# Designing a nanobody against a DUF930 protein

The target is a DUF930 domain-containing protein from the bacterial order Hyphomicrobiales.

Target sequence: MRRLACALALLLSSAPCSAADAGLAASLRRLEPETRFHQLCDIETMRRIQEEGGPLKPDRMVMDAIRPATATGDTLSGSGAAIRSGGKWYRLAFSCRATGDRMRVLALTYRVGAAIPQKDWESYGLWR

Starting nanobody: QVQLQESGGGLVQAGGSLRLSCAASGSTSGISMVGWYRQAPGKQRELLASIYSDGDTLYADSVKDRFTISRDNAKNTVYLQINSLKPEDTAVYYCNSIKEDEYGDWYDYWGQGTQVTVSS

In silico complex, binder last:
């Protein structure tokens, strides 16, 4: 299936040009920078897990479920995040470095851990 | 510490099968998940299957019709049955375990890997 091509630059090492990317950028720009940082990193983490082609297909991320995430400079990281896939929540650790305007991810690492027992979901702010 | 040892790899003709084993030793209480990964030369390591302490299993779409993960608790061993092997399945296969401590932190442990080579 062919994607719409950007009118632009084409060139090259350009990022993919799609209506979804433009819509995401517009939405992120409307957010306060701290909220934008969290949202950018959530979205990019889930996208990379999906692109990995492994067993998980996340549809939600809660960055501070078990423990708060921490921002230091341009890096947002946490070891108490959670992602939802297939109706279950899994532990997630991540480190996400972004541009100063919080519009693009420069570096991202993550590690998906064990399923979170359902008895703990409510206390972590997680849901079915 | 947890030590993981993979075994069961080798050379096999396309269409064949192997059973890989991941034996765990050391402080194995608190292991919440065991996963099987593979890495071909020049490629990124990919997660193929995982089994959780509650017995649930998950599979990557690329292998879910051919691979089966299982566990023998008496032997502290997790298996990966790999059937209908293709040349593109040639890789080093690694097992990984996640152990959670009483403070809520977690730790990864990795085996040294076992080579699977599929010839046509």
């Amino acid at each position: 299936m062919r994607r719409l091509a950007c009118a632009l630059a084409l060139l090259l090492s350009s990022a993919p040009c799609s209506a979804a990317d433009a819509g995401l950028a517009a939405s992120l720009r409307r957010l306060e920078p701290e909220t934008r940082f969290h949202q950018l990193c959530d979205i990019e983490t889930m996208r990379r897990i999906q692109e990995e082609g492994g067993p998980l297909k996340p549809d939600r991320m809660v960055m501070d479920a078990i423990r708060p995430a921490t921002a230091t400079g341009d890096t947002l990281s946490g070891s108490g995040a959670a992602i939802r896939s297939g109706g279950k929540w899994y532990r997630l650790a991540f480190s996400c470095r972004a541009t100063g305007d919080r519009m693009r991810v420069l570096a991202l690492t993550y590690r998906v851990g064990a399923a979170i027992p359902q008895k703990d979901w409510e206390s972590y702010g997680l849901w079915r | 510490q947890v030590q993981l040892q993979e075994s069961g790899g080798g050379l096999v003709q396309a269409g064949g099968s192997l059973r890989l084993s991941c034996a765990a030793s050391g402080s194995t209480s608190g292991i919440s998940m065991v996963g099987w990964y593979r890495q071909a030369p020049g490629k990124q390591r990919e997660l193929l299957a995982s089994i959780y302490s509650d017995g649930d299993t998950l599979y990557a779409d690329s292998v879910k019709d051919r691979f089966t993960i299982s566990r023998d608790n008496a032997k502290n061993t997790v298996y990966l049955q790999i059937n209908s092997l293709k040349p593109e399945d040639t890789a080093v296969y690694y097992c990984n375990s996640i152990k959670e401590d009483e403070y809520g932190d977690w730790y990864d442990y990795w085996g040294q890997g076992t080579q699977v080579t599929v010839s046509s």

The site combines strands, which carry target Lys88, Tyr90 to Ala93 and Arg111 to Ala114, with loops that include target Gly54, Pro55, Lys57 and Arg67. Numbering is sequential along each chain and follows no antibody scheme.

The nanobody's CDR2 meets target Lys88 and Tyr90, its CDR3 reaches target Arg67, Arg91 and Arg111, and its framework rests against the loop around target Pro55. All substitutions are in the binder, and each mutant is compared with the parent sequence, the best design up to that point. Every structure here, and every gain or loss in binding, is computed rather than measured.

## 1. Leu58Met/Asp108Glu

With Leu58Met/Asp108Glu in place, the binder is predicted to underperform the starting sequence by a wide margin. In CDR2, Leu58 lies against target Tyr90, while Asp108 in CDR3 rests on target Arg111 and forms a salt bridge with it. Both substitutions keep the general chemistry but add length. The mutant cannot be placed reliably on the target, so its contacts offer no explanation.

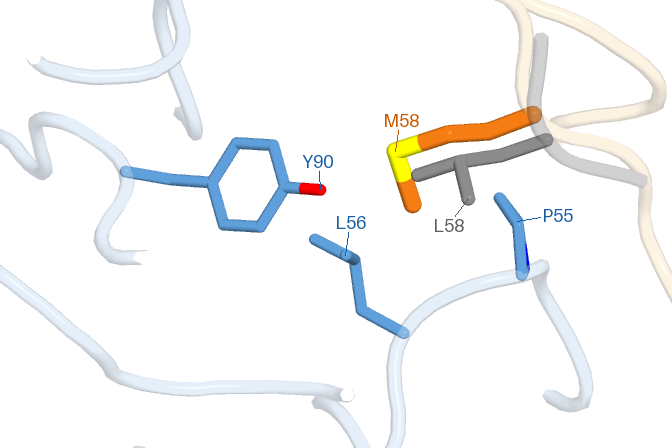
Leu58Met beside target Pro55, Leu56 and Tyr90, with the old side chain gray, the new one orange and target residues blue. In every panel, a dashed line is a polar contact in that particular model; the text goes by what most predictions agree on, which may be fewer bonds.

## 2. Ser32Asn/Tyr103Ala

With Ser32Asn/Tyr103Ala in place, predicted binding falls. Ser32 in CDR1 only grazes target Ala114, as Tyr103 in CDR3 does target Arg67, and the mutant's binding geometry is uncertain. Such light contacts hardly account for the loss, although removing an aromatic ring could alter the shape of CDR3.

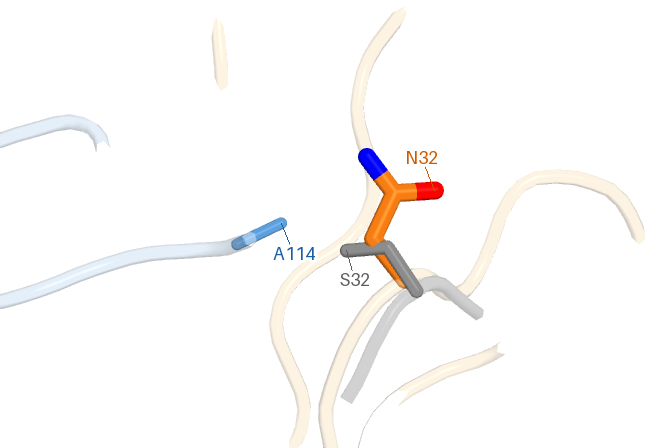
Ser32Asn beside target Ala114.

## 3. Ser32Gly/Tyr59Phe

In the Ser32Gly/Tyr59Phe mutant, modelled recognition of the target is poorer. Binder Ser32 and Tyr59 (CDR2) just brush target Ala114 and Pro55, respectively, and no dependable complex emerges once they change. Both lose a hydroxyl, and glycine may also loosen CDR1, but these effects cannot be separated.

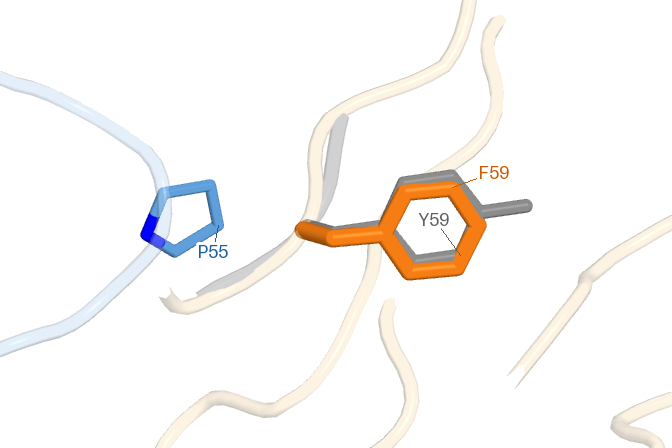
Tyr59Phe near target Pro55, with the mutant laid onto the parent's pose.

## 4. Ser32Asn/Glu100Asp

The Ser32Asn/Glu100Asp mutant is expected to bind more tightly than the parent sequence, and both substitutions are carried forward. Binder Asn32 makes fuller contact with target Ala114 than serine does. In CDR3, Asp100 keeps glutamate's packing and salt bridge with target Arg91, and its shorter side chain may have less freedom to lose on binding. Ser32Asn also appears in the unsuccessful second mutant, so it does not guarantee a gain.

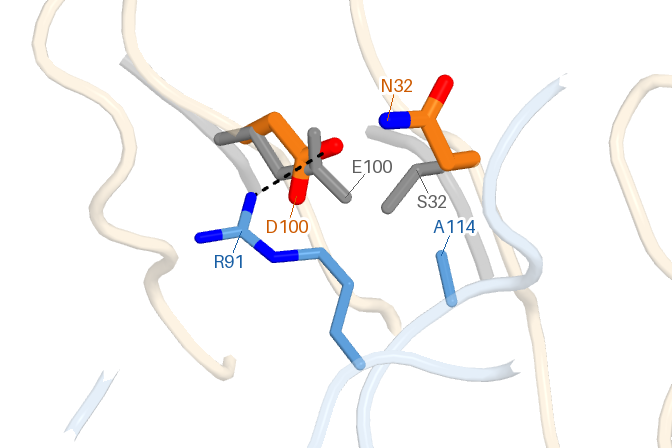
Glu100Asp and Ser32Asn with target Arg91 and Ala114.

## 5. Lys99Leu/Asp108Glu

With Lys99Leu/Asp108Glu in place, the binder is predicted to outbind the parent sequence, which it replaces. Position 99 in CDR3 has no persistent target contact as either residue, and binder Glu108 retains the salt bridge to target Arg111. Dropping a positive charge may help against this arginine-rich surface, or glutamate may offer a better reach. Its acceptance here casts suspicion on Leu58Met in the first mutant, though the backgrounds differ.

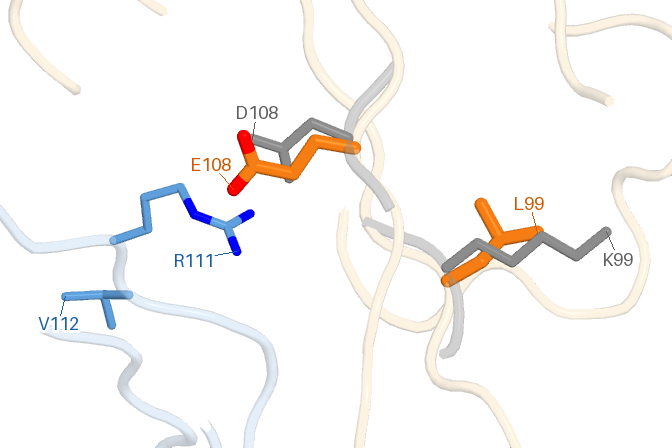
Asp108Glu and Lys99Leu with target Arg111 and Val112.

## 6. Ile98Val/Gly104Ala

With Ile98Val/Gly104Ala in CDR3, computed binding falls sharply. Binder Ile98 sits against target Gly113, whereas the smaller valine only skims that residue and target Ala114. Binder Gly104 makes backbone hydrogen bonds to target Arg67 and Arg91, but alanine keeps only the latter, perhaps because its methyl group restricts the loop. A new contact between binder Leu58 and target Leu56 evidently does not compensate.

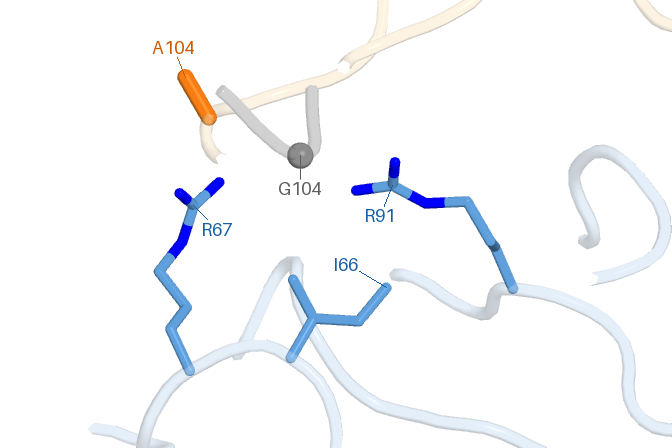
Gly104Ala with target Ile66, Arg67 and Arg91.

## 7. Asp54Gly/Leu58Val

In the Asp54Gly/Leu58Val mutant, predicted recognition is much poorer. In the parent's CDR2, Asp54 forms a salt bridge with target Lys88, and Leu58 nestles against target Pro55 and Tyr90. Glycine removes the charge, and valine may be too short to span the hydrophobic patch. Either could matter, but the mutant yields no trustworthy structure of the complex to check.

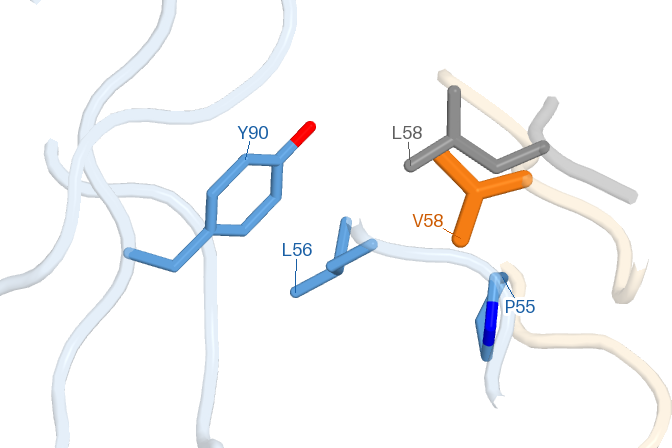
Leu58Val with target Pro55, Leu56 and Tyr90.

## 8. Tyr59Phe/Glu108Leu

The Tyr59Phe/Glu108Leu mutant is expected to bind far less tightly than the parent sequence. Its placement is unresolved, but leucine cannot replace the salt bridge from binder Glu108 to target Arg111. That is a plausible cause. Still, although binder Tyr59 hardly reaches target Pro55, Tyr59Phe also features in the third mutant's decline and may share the blame.

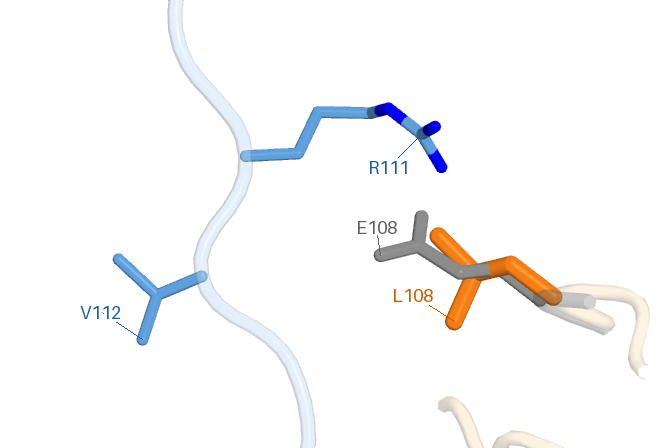
Glu108Leu near target Arg111 and Val112, superimposed on the parent's pose.

## 9. Asp105Gln/Trp106Gln

With Asp105Gln/Trp106Gln in place, the binder is predicted to fall far short of the parent sequence. In CDR3, Asp105 pairs with the charge of target Arg67, and Trp106 spreads over target Arg91, Leu92, Ala93, Arg111 and Gly113. A flat indole suits a strand surface flanked by long arginine side chains. Glutamine supplies neither that breadth nor a charge, and the mutant finds no convincing fit.

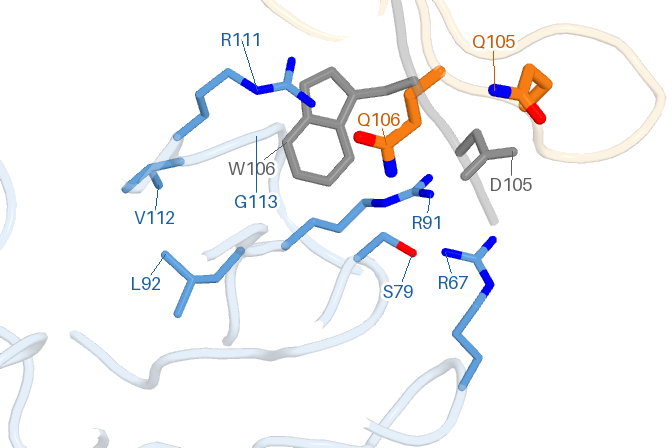
Trp106Gln and Asp105Gln, overlaid on the parent's pose, among target residues including Arg67, Arg91, Leu92 and Arg111.

## 10. Leu58Lys/Asp100Asn

With Leu58Lys/Asp100Asn in place, modelled binding drops steeply. Lysine brings a positive charge to where binder Leu58 meets target Pro55 and Tyr90, while asparagine neutralizes the acid paired with target Arg91. Both seem ill suited to a basic site, though the mutant's own contacts cannot be assigned with confidence.

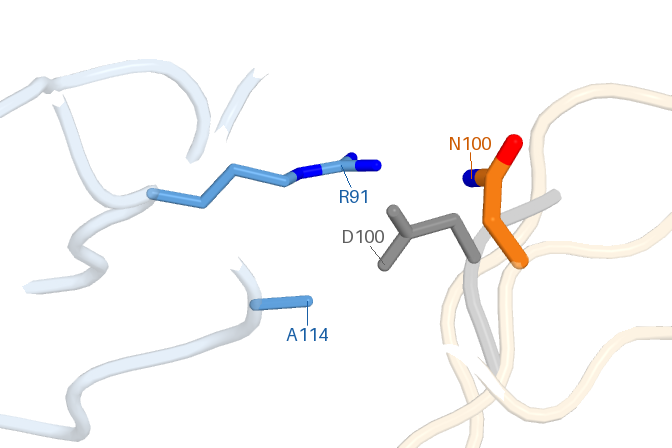
Asp100Asn near target Arg91 and Ala114, with the mutant placed in the parent's pose.

## 11. Asn32Asp/Tyr52Phe

In the Asn32Asp/Tyr52Phe mutant, computed recognition is far poorer. In this parent, binder Asn32 touches target Ala114 only lightly, while Tyr52 in CDR2 lies against target Tyr90, Ala114 and Ala115. Phenylalanine keeps the ring, so the missing hydroxyl may matter, or the new carboxylate may be costly beside a nonpolar alanine. With no reliable complex, the cause remains open.

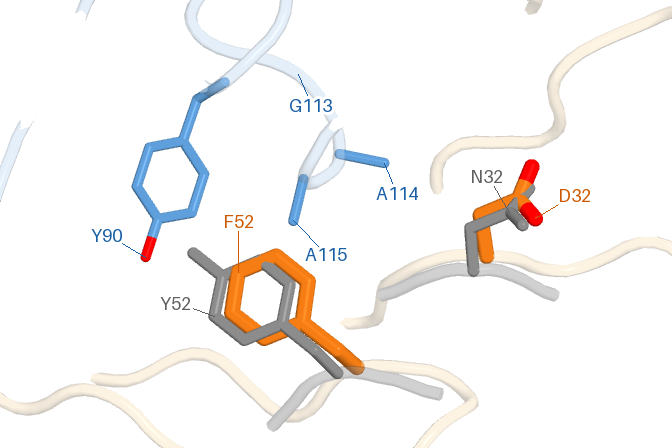
Tyr52Phe and Asn32Asp with target Tyr90, Gly113, Ala114 and Ala115.

## 12. Tyr103Asp/Asp105Glu

The Tyr103Asp/Asp105Glu mutant is expected to bind more tightly, and it becomes the parent sequence. Binder Asp103 keeps the backbone hydrogen bond that tyrosine makes to target Arg67. Binder position 105, however, gives up its salt bridge to that arginine, leaving glutamate in glancing contact with target Arg67 and Arg91. These contacts do not explain the gain, but extra negative charge near the arginines might.

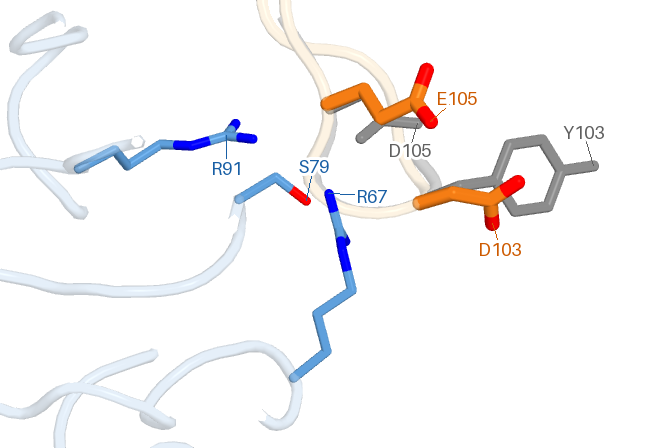
Asp105Glu and Tyr103Asp with target Arg67, Ser79 and Arg91.

## 13. Tyr52Met/Glu105Arg

With Tyr52Met/Glu105Arg in place, the binder is predicted to trail far behind the parent sequence. Flexible methionine replaces the ring that rests on target Tyr90 and Ala114, and arginine reverses the charge next to target Arg67 and Arg91. The mutant has no well-defined position on the target, and both lost packing and repulsion are reasonable suspects.

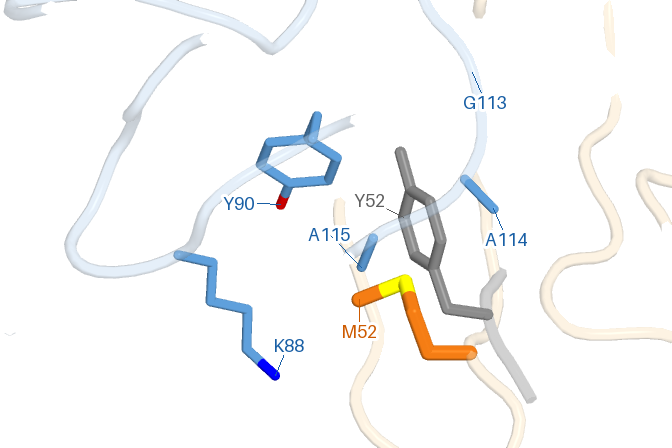
Tyr52Met with target Lys88, Tyr90 and Gly113 to Ala115.

## 14. Asp56Met/Trp106Leu

With Asp56Met/Trp106Leu in place, predicted binding falls a long way. Methionine cannot form the salt bridge between CDR2 Asp56 and target Lys88. Leucine keeps binder position 106 hydrophobic but probably covers too little of the surface between target Arg91 and Arg111. No credible binding mode remains, and either change could be responsible.

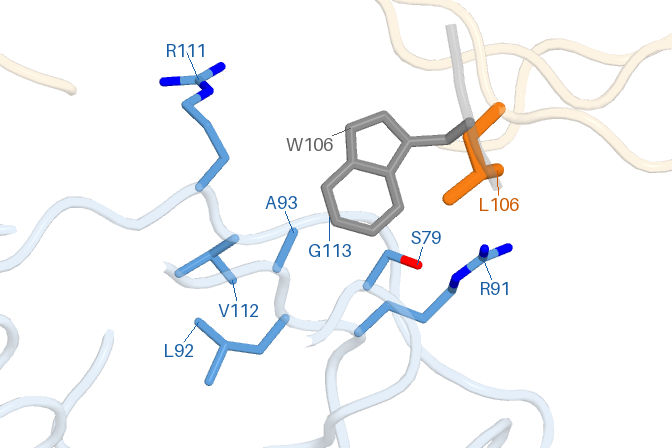
Trp106Leu, laid onto the parent's pose, with target Ser79, Arg91 to Ala93 and Arg111 to Gly113.

## 15. Asn32Gln/Trp106Val

In the Asn32Gln/Trp106Val mutant, modelled recognition is much poorer. Binder Asn32 has only marginal contact with target Ala114, whereas binder Trp106 covers a broad stretch of the target's strands. The mutant cannot be positioned with confidence. Losing the indole is the likelier cause, consistent with the other replacements there, although none is tested alone.

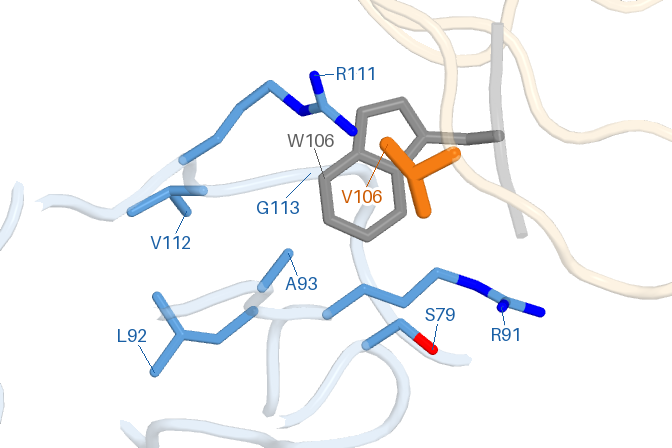
Trp106Val with target Ser79, Arg91 to Ala93 and Arg111 to Gly113.

## The final design

The best design is mutant 12, which carries Ser32Asn/Lys99Leu/Glu100Asp/Tyr103Asp/Asp105Glu/Asp108Glu. It is predicted to bind far better than the starting nanobody, with moderate confidence in the modelled interface.

Final sequence: QVQLQESGGGLVQAGGSLRLSCAASGSTSGINMVGWYRQAPGKQRELLASIYSDGDTLYADSVKDRFTISRDNAKNTVYLQINSLKPEDTAVYYCNSILDDEDGEWYEYWGQGTQVTVSS

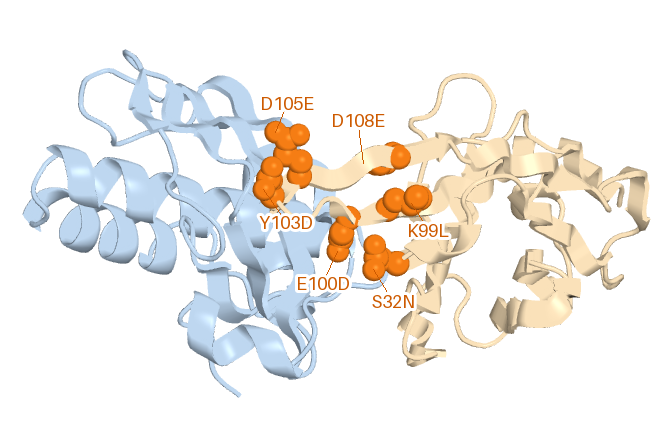
The final complex, with the target pale blue, the binder pale orange and side chains that differ from the start as orange spheres.

## What this target wants from a binder

The predictions favor acidic side chains facing the target's basic residues. Binder Asp54 and Asp56 pair with target Lys88, binder Asp61 with target Lys57, binder Asp100 with target Arg91, and binder Glu108 with target Arg111, which also hydrogen-bonds to framework Tyr37. Near target Arg67, the favored CDR3 has acids at 103 and 105 flanking Gly104, with backbone hydrogen bonds providing the close contacts.

They also favor keeping the binder's aromatic and aliphatic packing: Trp106 across the strands, Tyr52 against target Tyr90 and Ala114, Leu58 against target Pro55, Leu56 and Tyr90, and Ile98 over target Gly113. Binder Met33, Leu47 and Ala60 add further packing but are untested.

Because the substitutions come in pairs, each position's preference is an inference. Even so, the predictions argue against shrinking or reshaping the binder's side chains at 52, 58, 98 and 106, replacing its Gly104, neutralizing its salt-bridging acids, or adding positive charge to the interface. Extra negative charge seems to depend on location, since it accompanies a gain beside target Arg67 and a large loss beside target Ala114.